Editing a minibinder against a DUF4326 domain-containing protein

The target is a DUF4326 domain-containing protein: METTVVRLRRQGGKVVQDCDVYIGRRCNMGGWNLPESKWANPFKIGTDGTRDEVIQKYYNHIVSKPELISSLHELRGKRLGCWCKPNPCHGDILLYILQQYSNTQS

The starting binder is: GEEEEEEDADEEAERRGGHGSSREALREIARTLRNFRRPLREFIRLLRLFRRVPDRDSRAGRRIRRRIRLARFMARMFRRDLIRLIRRYLRAQ

A model of the two together, with the target as the first chain:
């Protein structure tokens, strides 16, 4: 099963794109009630830099935290839900890191 | 793994040398260069693999293409960060 990043969507009050693991910040809007994910990007575009810069900061954030690294298996084969697609985002970092740690486990 | 343990030992040895912020900047540049080379090598490997796919529009072909795009994105990201770090180091000299 390939891990993917999907944009959560609702239409007419119904969920038309869901996810297996939410990777975003707390969201209580648009009919959603999603607690903050431990995978959320703590860096904000604008305040913390451009889109590319906050994505880079996210990479350093994840690789510096052993508790997140040890939890990466939770994401394998899952649809990772965010709000950013089709733009690049922290979900792309997670896809990349999953490849790196999968290659070293065997 | 073992590679991570060897890197940590090298960083610790240089920290014990007590050579200040210039050495720390060069270590960050070196680390970022390693981070750049990894997705760059993966990008090249995936391009070679993609040449062998019989049907590029198959599930396998589409998966390889997505991985190529991701590897390129990561390599470009680390290259940009590397350039920034080098410029910062040179300004501080």
């Amino acid at each position: 099963m390939e891990t993917t990043v999907v944009r959560l969507r609702r239409q007419g009050g119904k969920v038309v794109q869901d996810c297996d693991v939410y990777i975003g910040r707390r969201c209580n809007m648009g009919g959603w009630n999603l607690p903050e994910s431990k995978w959320a990007n703590p860096f904000k575009i604008g305040t913390d830099g451009t889109r590319d810069e906050v994505i880079q900061k996210y990479y350093n954030h994840i690789v510096s935290k052993p508790e997140l690294i040890s939890s990466l298996h939770e994401l394998r084969g899952k649809r990772l839900g965010c709000w950013c697609k089709p733009n690049p985002c922290h979900g792309d970092i997670l896809l990349y890191i999953l490849q790196q740690y999968s290659n070293t486990q065997s | 793994g073992e590679e991570e343990e060897e890197e940590d030992a090298d960083e610790e040895a240089e920290r014990r040398g007590g050579h200040g912020s210039s050495r720390e900047a060069l270590r960050e540049i070196a680390r970022t260069l390693r981070n750049f080379r990894r997705p760059l090598r993966e990008f090249i490997r995936l391009l070679r693999l993609f040449r062998r796919v019989p049907d590029r529009d198959s599930r396998a072909g589409r998966r390889i293409r997505r991985r190529i795009r991701l590897a390129r994105f990561m390599a470009r990201m680390f290259r940009r960060d590397l350039i920034r770090l080098i410029r910062r180091y040179l300004r501080a000299q």

All structures and outcomes here are computed predictions, not measurements.

Q: What happens when the starting binder receives A13→M, R67→Q and M74→A?

A: The modelled interface improves greatly, and this design becomes the parent sequence. A74 keeps methionine's contact with target Y96 but gives up I93. Q67 packs against target Q99, which arginine only grazed, and forms a backbone hydrogen bond with it. Position 13 makes no steady contact either way. The binder shifts, losing some packing but hydrogen-bonding to target Q56 through T32 and N35. A smaller residue at 74 may allow this reseating, though no edit is isolated.

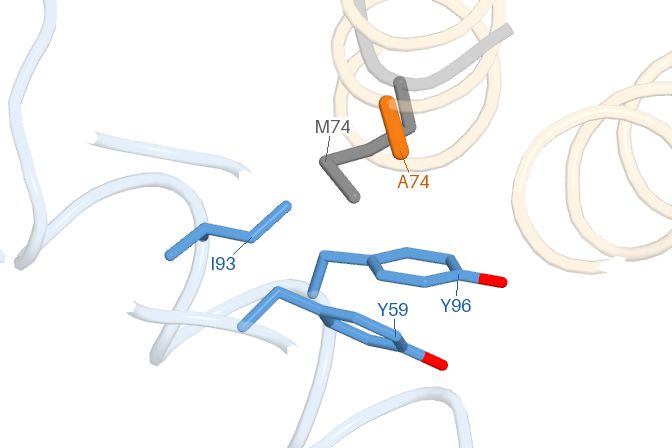
Binder M74→A near target Y59, I93 and Y96, with the old side chain gray, the new one orange and target residues blue. Dashes in these pictures mark polar contacts in a single prediction; a bond that most other predictions lack is treated as absent in the text.

Q: How does a design with R31→K, L46→E and F73→D fare?

A: It is expected to be a much weaker binder, with no reliable placement on the target. In the parent, R31 and L46 hardly reach the target, whereas F73 rests on its P88, D92 and I93. Replacing that ring with a negative charge beside target D92 is the likeliest cause.

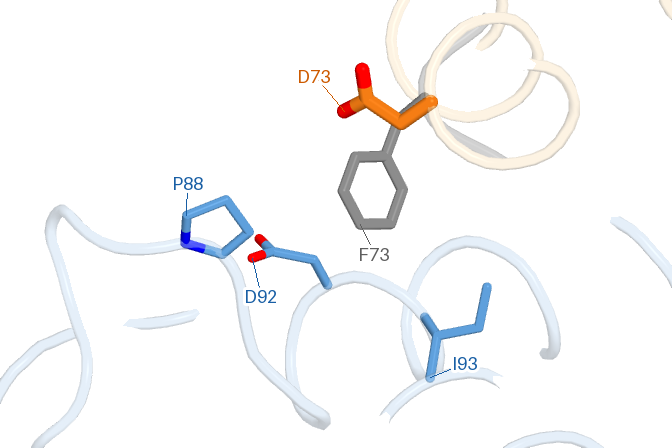
Binder F73→D, overlaid on the parent's pose, with target P88, D92 and I93.

Q: What about Q67→Y alone?

A: This is predicted to weaken binding sharply. Glutamine packed against target Q99 and shared a backbone hydrogen bond with it; with tyrosine, no convincing complex emerges. A bulky, rigid ring may not fit where flexible glutamine or arginine can.

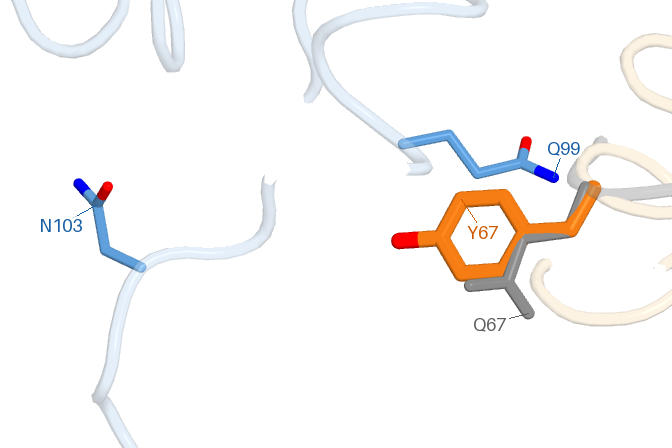
Binder Q67→Y beside target Q99 and N103.

Q: And A74→S?

A: The modelled interaction gets far weaker. Alanine lay against target Y96, while serine finds no steady partner and the binder sits differently. Burying a hydroxyl without a hydrogen bond is costly, so this spot probably prefers a nonpolar group.

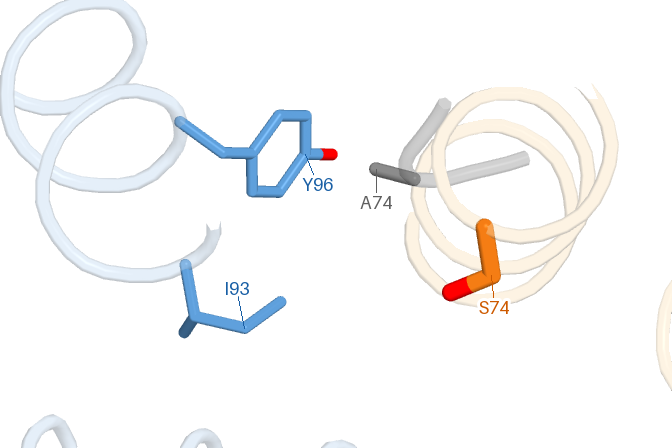
Binder A74→S near target I93 and Y96.

Q: What does F73→W do?

A: It is predicted to strengthen binding, and it joins the parent sequence. Tryptophan keeps phenylalanine's contacts with target D92 and I93 and exchanges P88 for I55. The larger ring plausibly covers these hydrophobic isoleucines more fully.

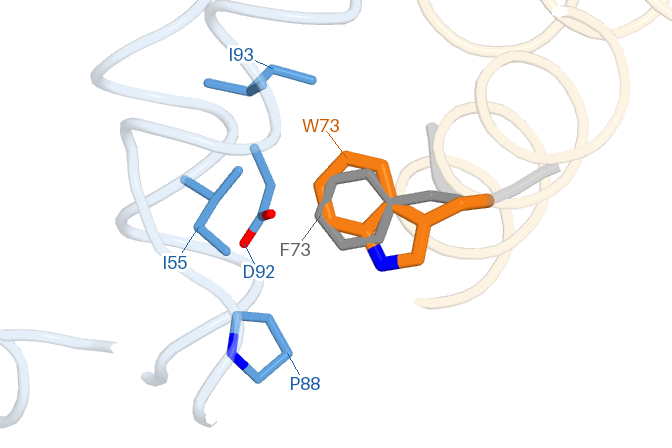
Binder F73→W among target I55, P88, D92 and I93.

Q: What follows from E42→A, L70→Q and R80→F?

A: The modelled interface deteriorates badly, leaving the binder's position uncertain. E42 only brushed target Q99, but L70 nestled against target L95, Y96 and Q99, and R80 formed a salt bridge with target D52. Making a hydrophobic contact polar could hurt, as could removing the charge pair.

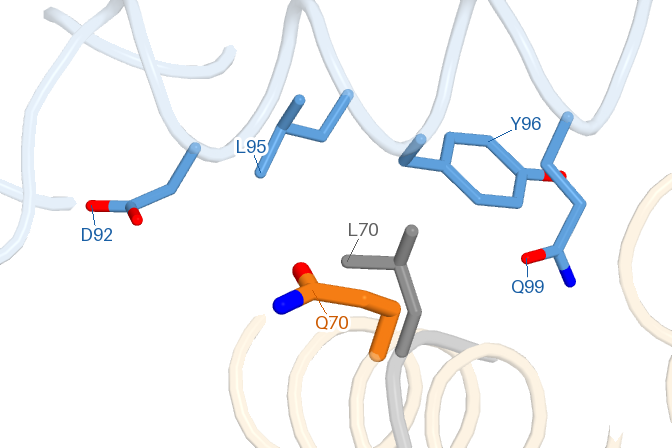
Binder L70→Q, overlaid on the parent's pose, with target D92, L95, Y96 and Q99.

Q: Suppose the edits are N35→E, R66→L and R88→K?

A: Predicted binding is much weaker, and no dependable pose is found. N35 had hydrogen-bonded to target Q56 and N60 while touching Y59. R66 and R88 had paired with target E2 and E53, respectively. Lysine preserves the charge at 88, so suspicion falls more on the other edits.

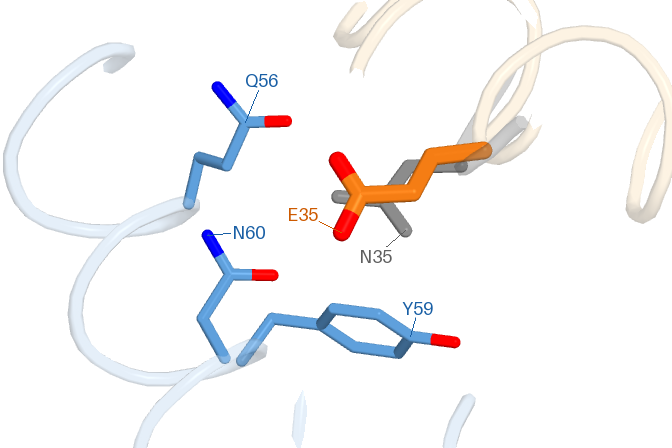
Binder N35→E, overlaid on the parent's pose, with target Q56, Y59 and N60.

Q: How do R38→E, D81→N and L85→Y work out?

A: The modelled interaction gets stronger, and all three enter the parent sequence. E38 retains arginine's hydrogen bond to target Y59 and leaves Q100 to pack and hydrogen-bond with Y96. D81 sat near the like charge of target D52; neutral N81 hydrogen-bonds to that residue's backbone and to target Q56. Y85 packs and hydrogen-bonds with target E53, where leucine had no steady contact. Meanwhile, binder N35 loses its bond to Q56. Relief of charge repulsion may contribute, but the edits share the credit.

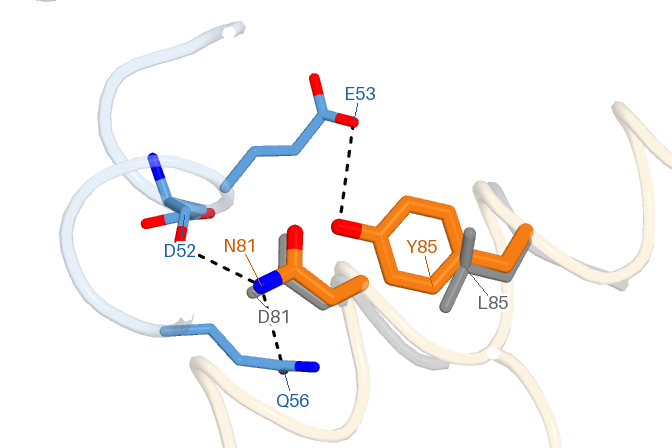
Binder D81→N and L85→Y with target D52, E53 and Q56.

Q: What comes of E42→D, I64→L and Y85→K?

A: Predicted binding is about the same, and the parent sequence stays. Position 42 trades packing against target Q100 for a hydrogen bond to Y96, and position 64 has no steady contact before or after. K85 loses tyrosine's hold on target E53 and merely skims Q56. These changes may offset one another, or each may matter little.

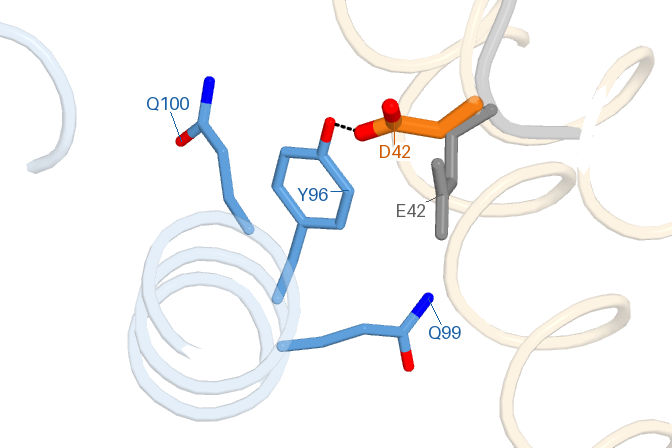
Binder E42→D near target Y96, Q99 and Q100.

Q: What about E42→T, N81→K and R84→Y?

A: A far weaker binder is expected, one that cannot be placed with confidence. In the parent, E42 touches target Q100, R84 lies against target T50 and E53, and N81 hydrogen-bonds to target D52 and Q56. Lysine might seem suited to this acidic patch, but it may be unable to reproduce the short amide's bonding geometry. The other edits could also contribute.

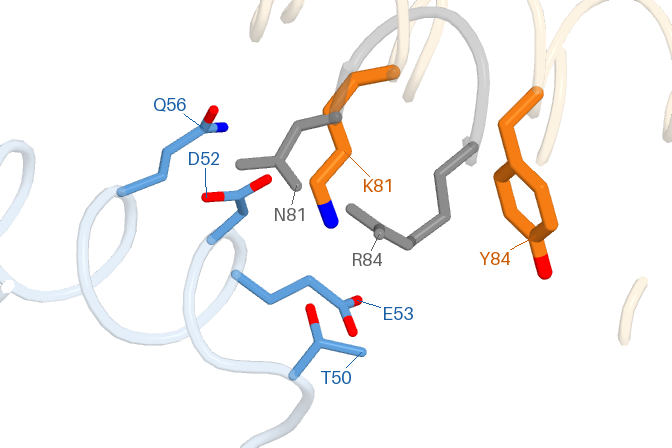
Binder N81→K and R84→Y, overlaid on the parent's pose, with target T50, D52, E53 and Q56.

Q: Where do R31→S, E38→N and M77→F lead?

A: The modelled interface deteriorates severely, with no trustworthy pose. R31 scarcely met target N60, but E38 bonded to target Y59 and Y96, and M77 fitted against target D52 and I55. Asparagine may fall short of the tyrosines, and phenylalanine may crowd a space that suits flexible methionine.

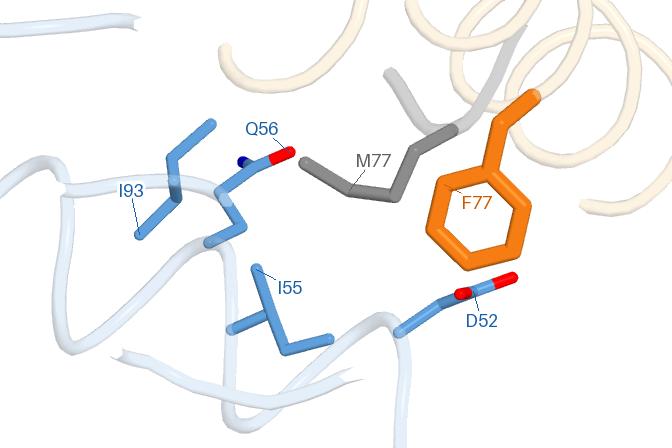
Binder M77→F, overlaid on the parent's pose, with target D52, I55, Q56 and I93.

Q: What is the effect of R84→A by itself?

A: The modelled interaction is about as strong as before, and the edit is not kept. Arginine's packing against target T50 and E53 disappears, as do binder Y85's hydrogen bond to E53 and binder F78's contact with target I93. These contacts appear dispensable here.

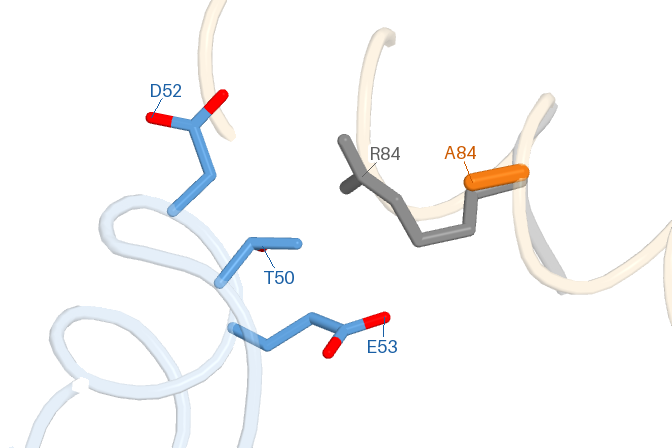
Binder R84→A near target T50, D52 and E53.

Q: How does the binder respond to P39→Y, R66→N and N81→A?

A: Together they are predicted to weaken binding greatly, and no clear binding arrangement remains. P39 rested on target Y96, where tyrosine may be too large. Asparagine cannot replace R66's salt bridge to target E2, and alanine lacks N81's amide for bonding to target D52 and Q56. Any of these could be responsible.

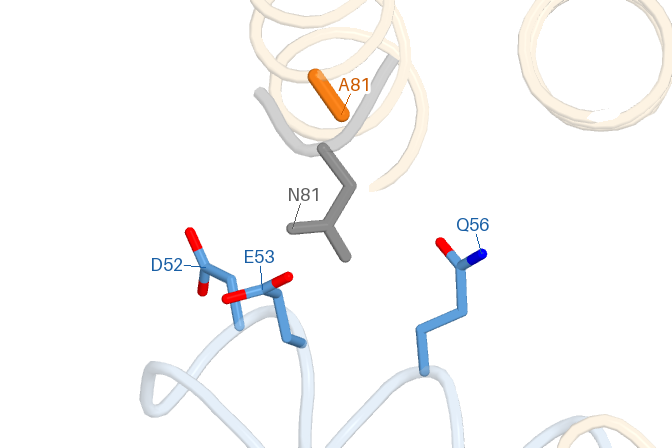
Binder N81→A, overlaid on the parent's pose, with target D52, E53 and Q56.

Q: And R31→Y, R66→Y and F78→E?

A: The modelled interaction gets much weaker, and the pose is unresolved. R31 was marginal, but R66 paired with target E2 and F78 lay across target Q56, Y59 and I93. Putting a charge on that largely hydrophobic surface is probably costly, perhaps compounded by the missing salt bridge.

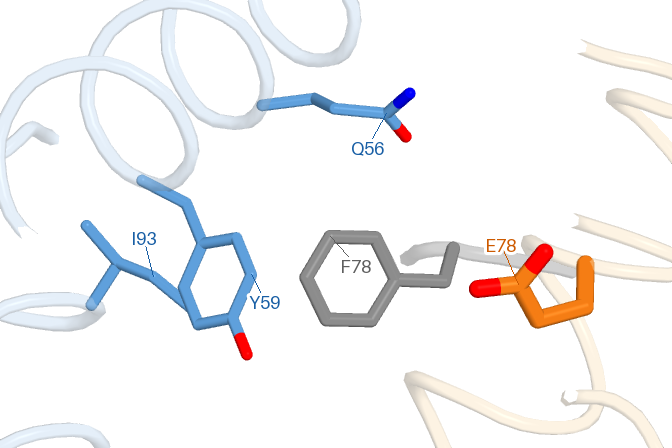
Binder F78→E, overlaid on the parent's pose, with target Q56, Y59 and I93.

Q: What happens with R66→L, A74→Q and R84→I?

A: This design is expected to be a far weaker binder. It adopts a different pose, in which position 66 leaves target E2 for Q56 and Y59, and position 84 loses target T50 and E53. Position 74 moves from target Y96 to P88 and D92, hydrogen-bonding to the latter. Glutamine may not fit alanine's site, although the lost salt bridge could also drive the move.

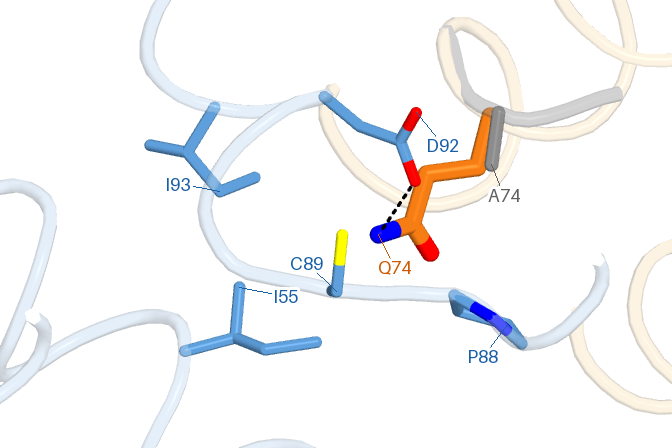
Binder A74→Q, with the parent overlaid on the new pose, near target I55, P88, C89, D92 and I93.

Q: What does P39→A do alone?

A: Predicted binding is essentially unchanged, so the parent sequence stands. Alanine still rests on target Y96 and adds a backbone hydrogen bond to it, while binder E42, L70 and F78 each lose some packing. A compact side chain seems sufficient here.

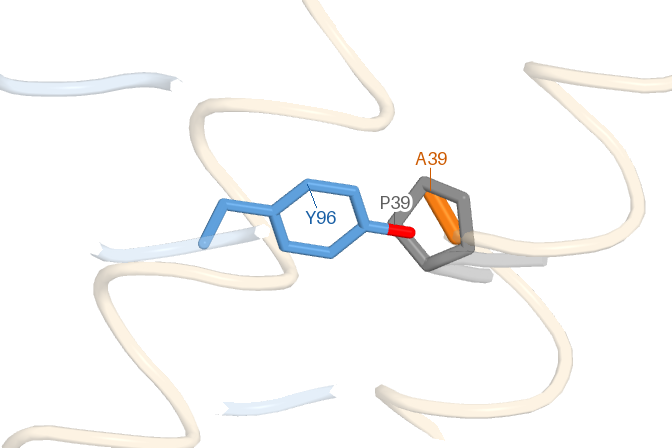
Binder P39→A beside target Y96.

The best design overall carries A13→M, R38→E, R67→Q, F73→W, M74→A, D81→N and L85→Y. Its interface is confidently modelled, and it is predicted to bind far more strongly than the starting binder.

Its sequence is: GEEEEEEDADEEMERRGGHGSSREALREIARTLRNFREPLREFIRLLRLFRRVPDRDSRAGRRIRRQIRLARWAARMFRRNLIRYIRRYLRAQ

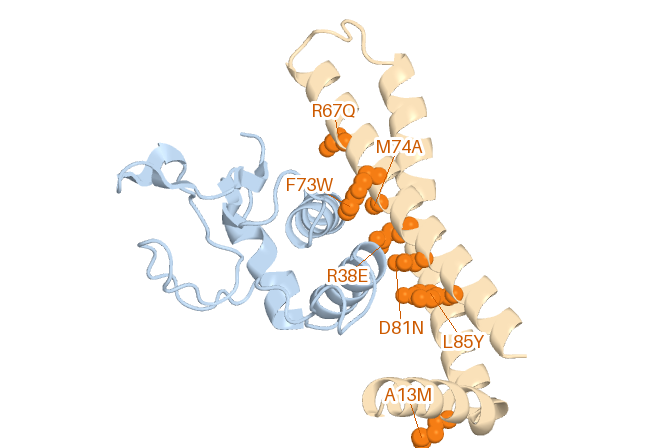
The final complex, with the target pale blue, the binder pale orange and side chains that differ from the start as orange spheres.

What, then, does this target want? The predictions favor a nonpolar core on the binder's second helix, covering target I55, Y59, I93, L95 and Y96. Single edits support tryptophan over phenylalanine at 73 and alanine over serine at 74. The case for binder L70, M77 and F78 rests on contacts and combined edits.

Around that core, the predictions favor well-matched polar groups on the binder: Q67 at target Q99, E38 at target Y59 and Y96, T32 and N35 at target Q56 and N60, and neutral N81 beside target D52. Binder R66, R80 and R88 pair with target E2, D52 and E53, respectively. Binder positions 39, 42, 84 and 85 tolerate at least some substitutions.

The predictions most clearly disfavor tyrosine at 67 and serine at 74. With less certainty, they argue against charged or polar residues in the core, an acid facing target D52, and giving up R66 or N81.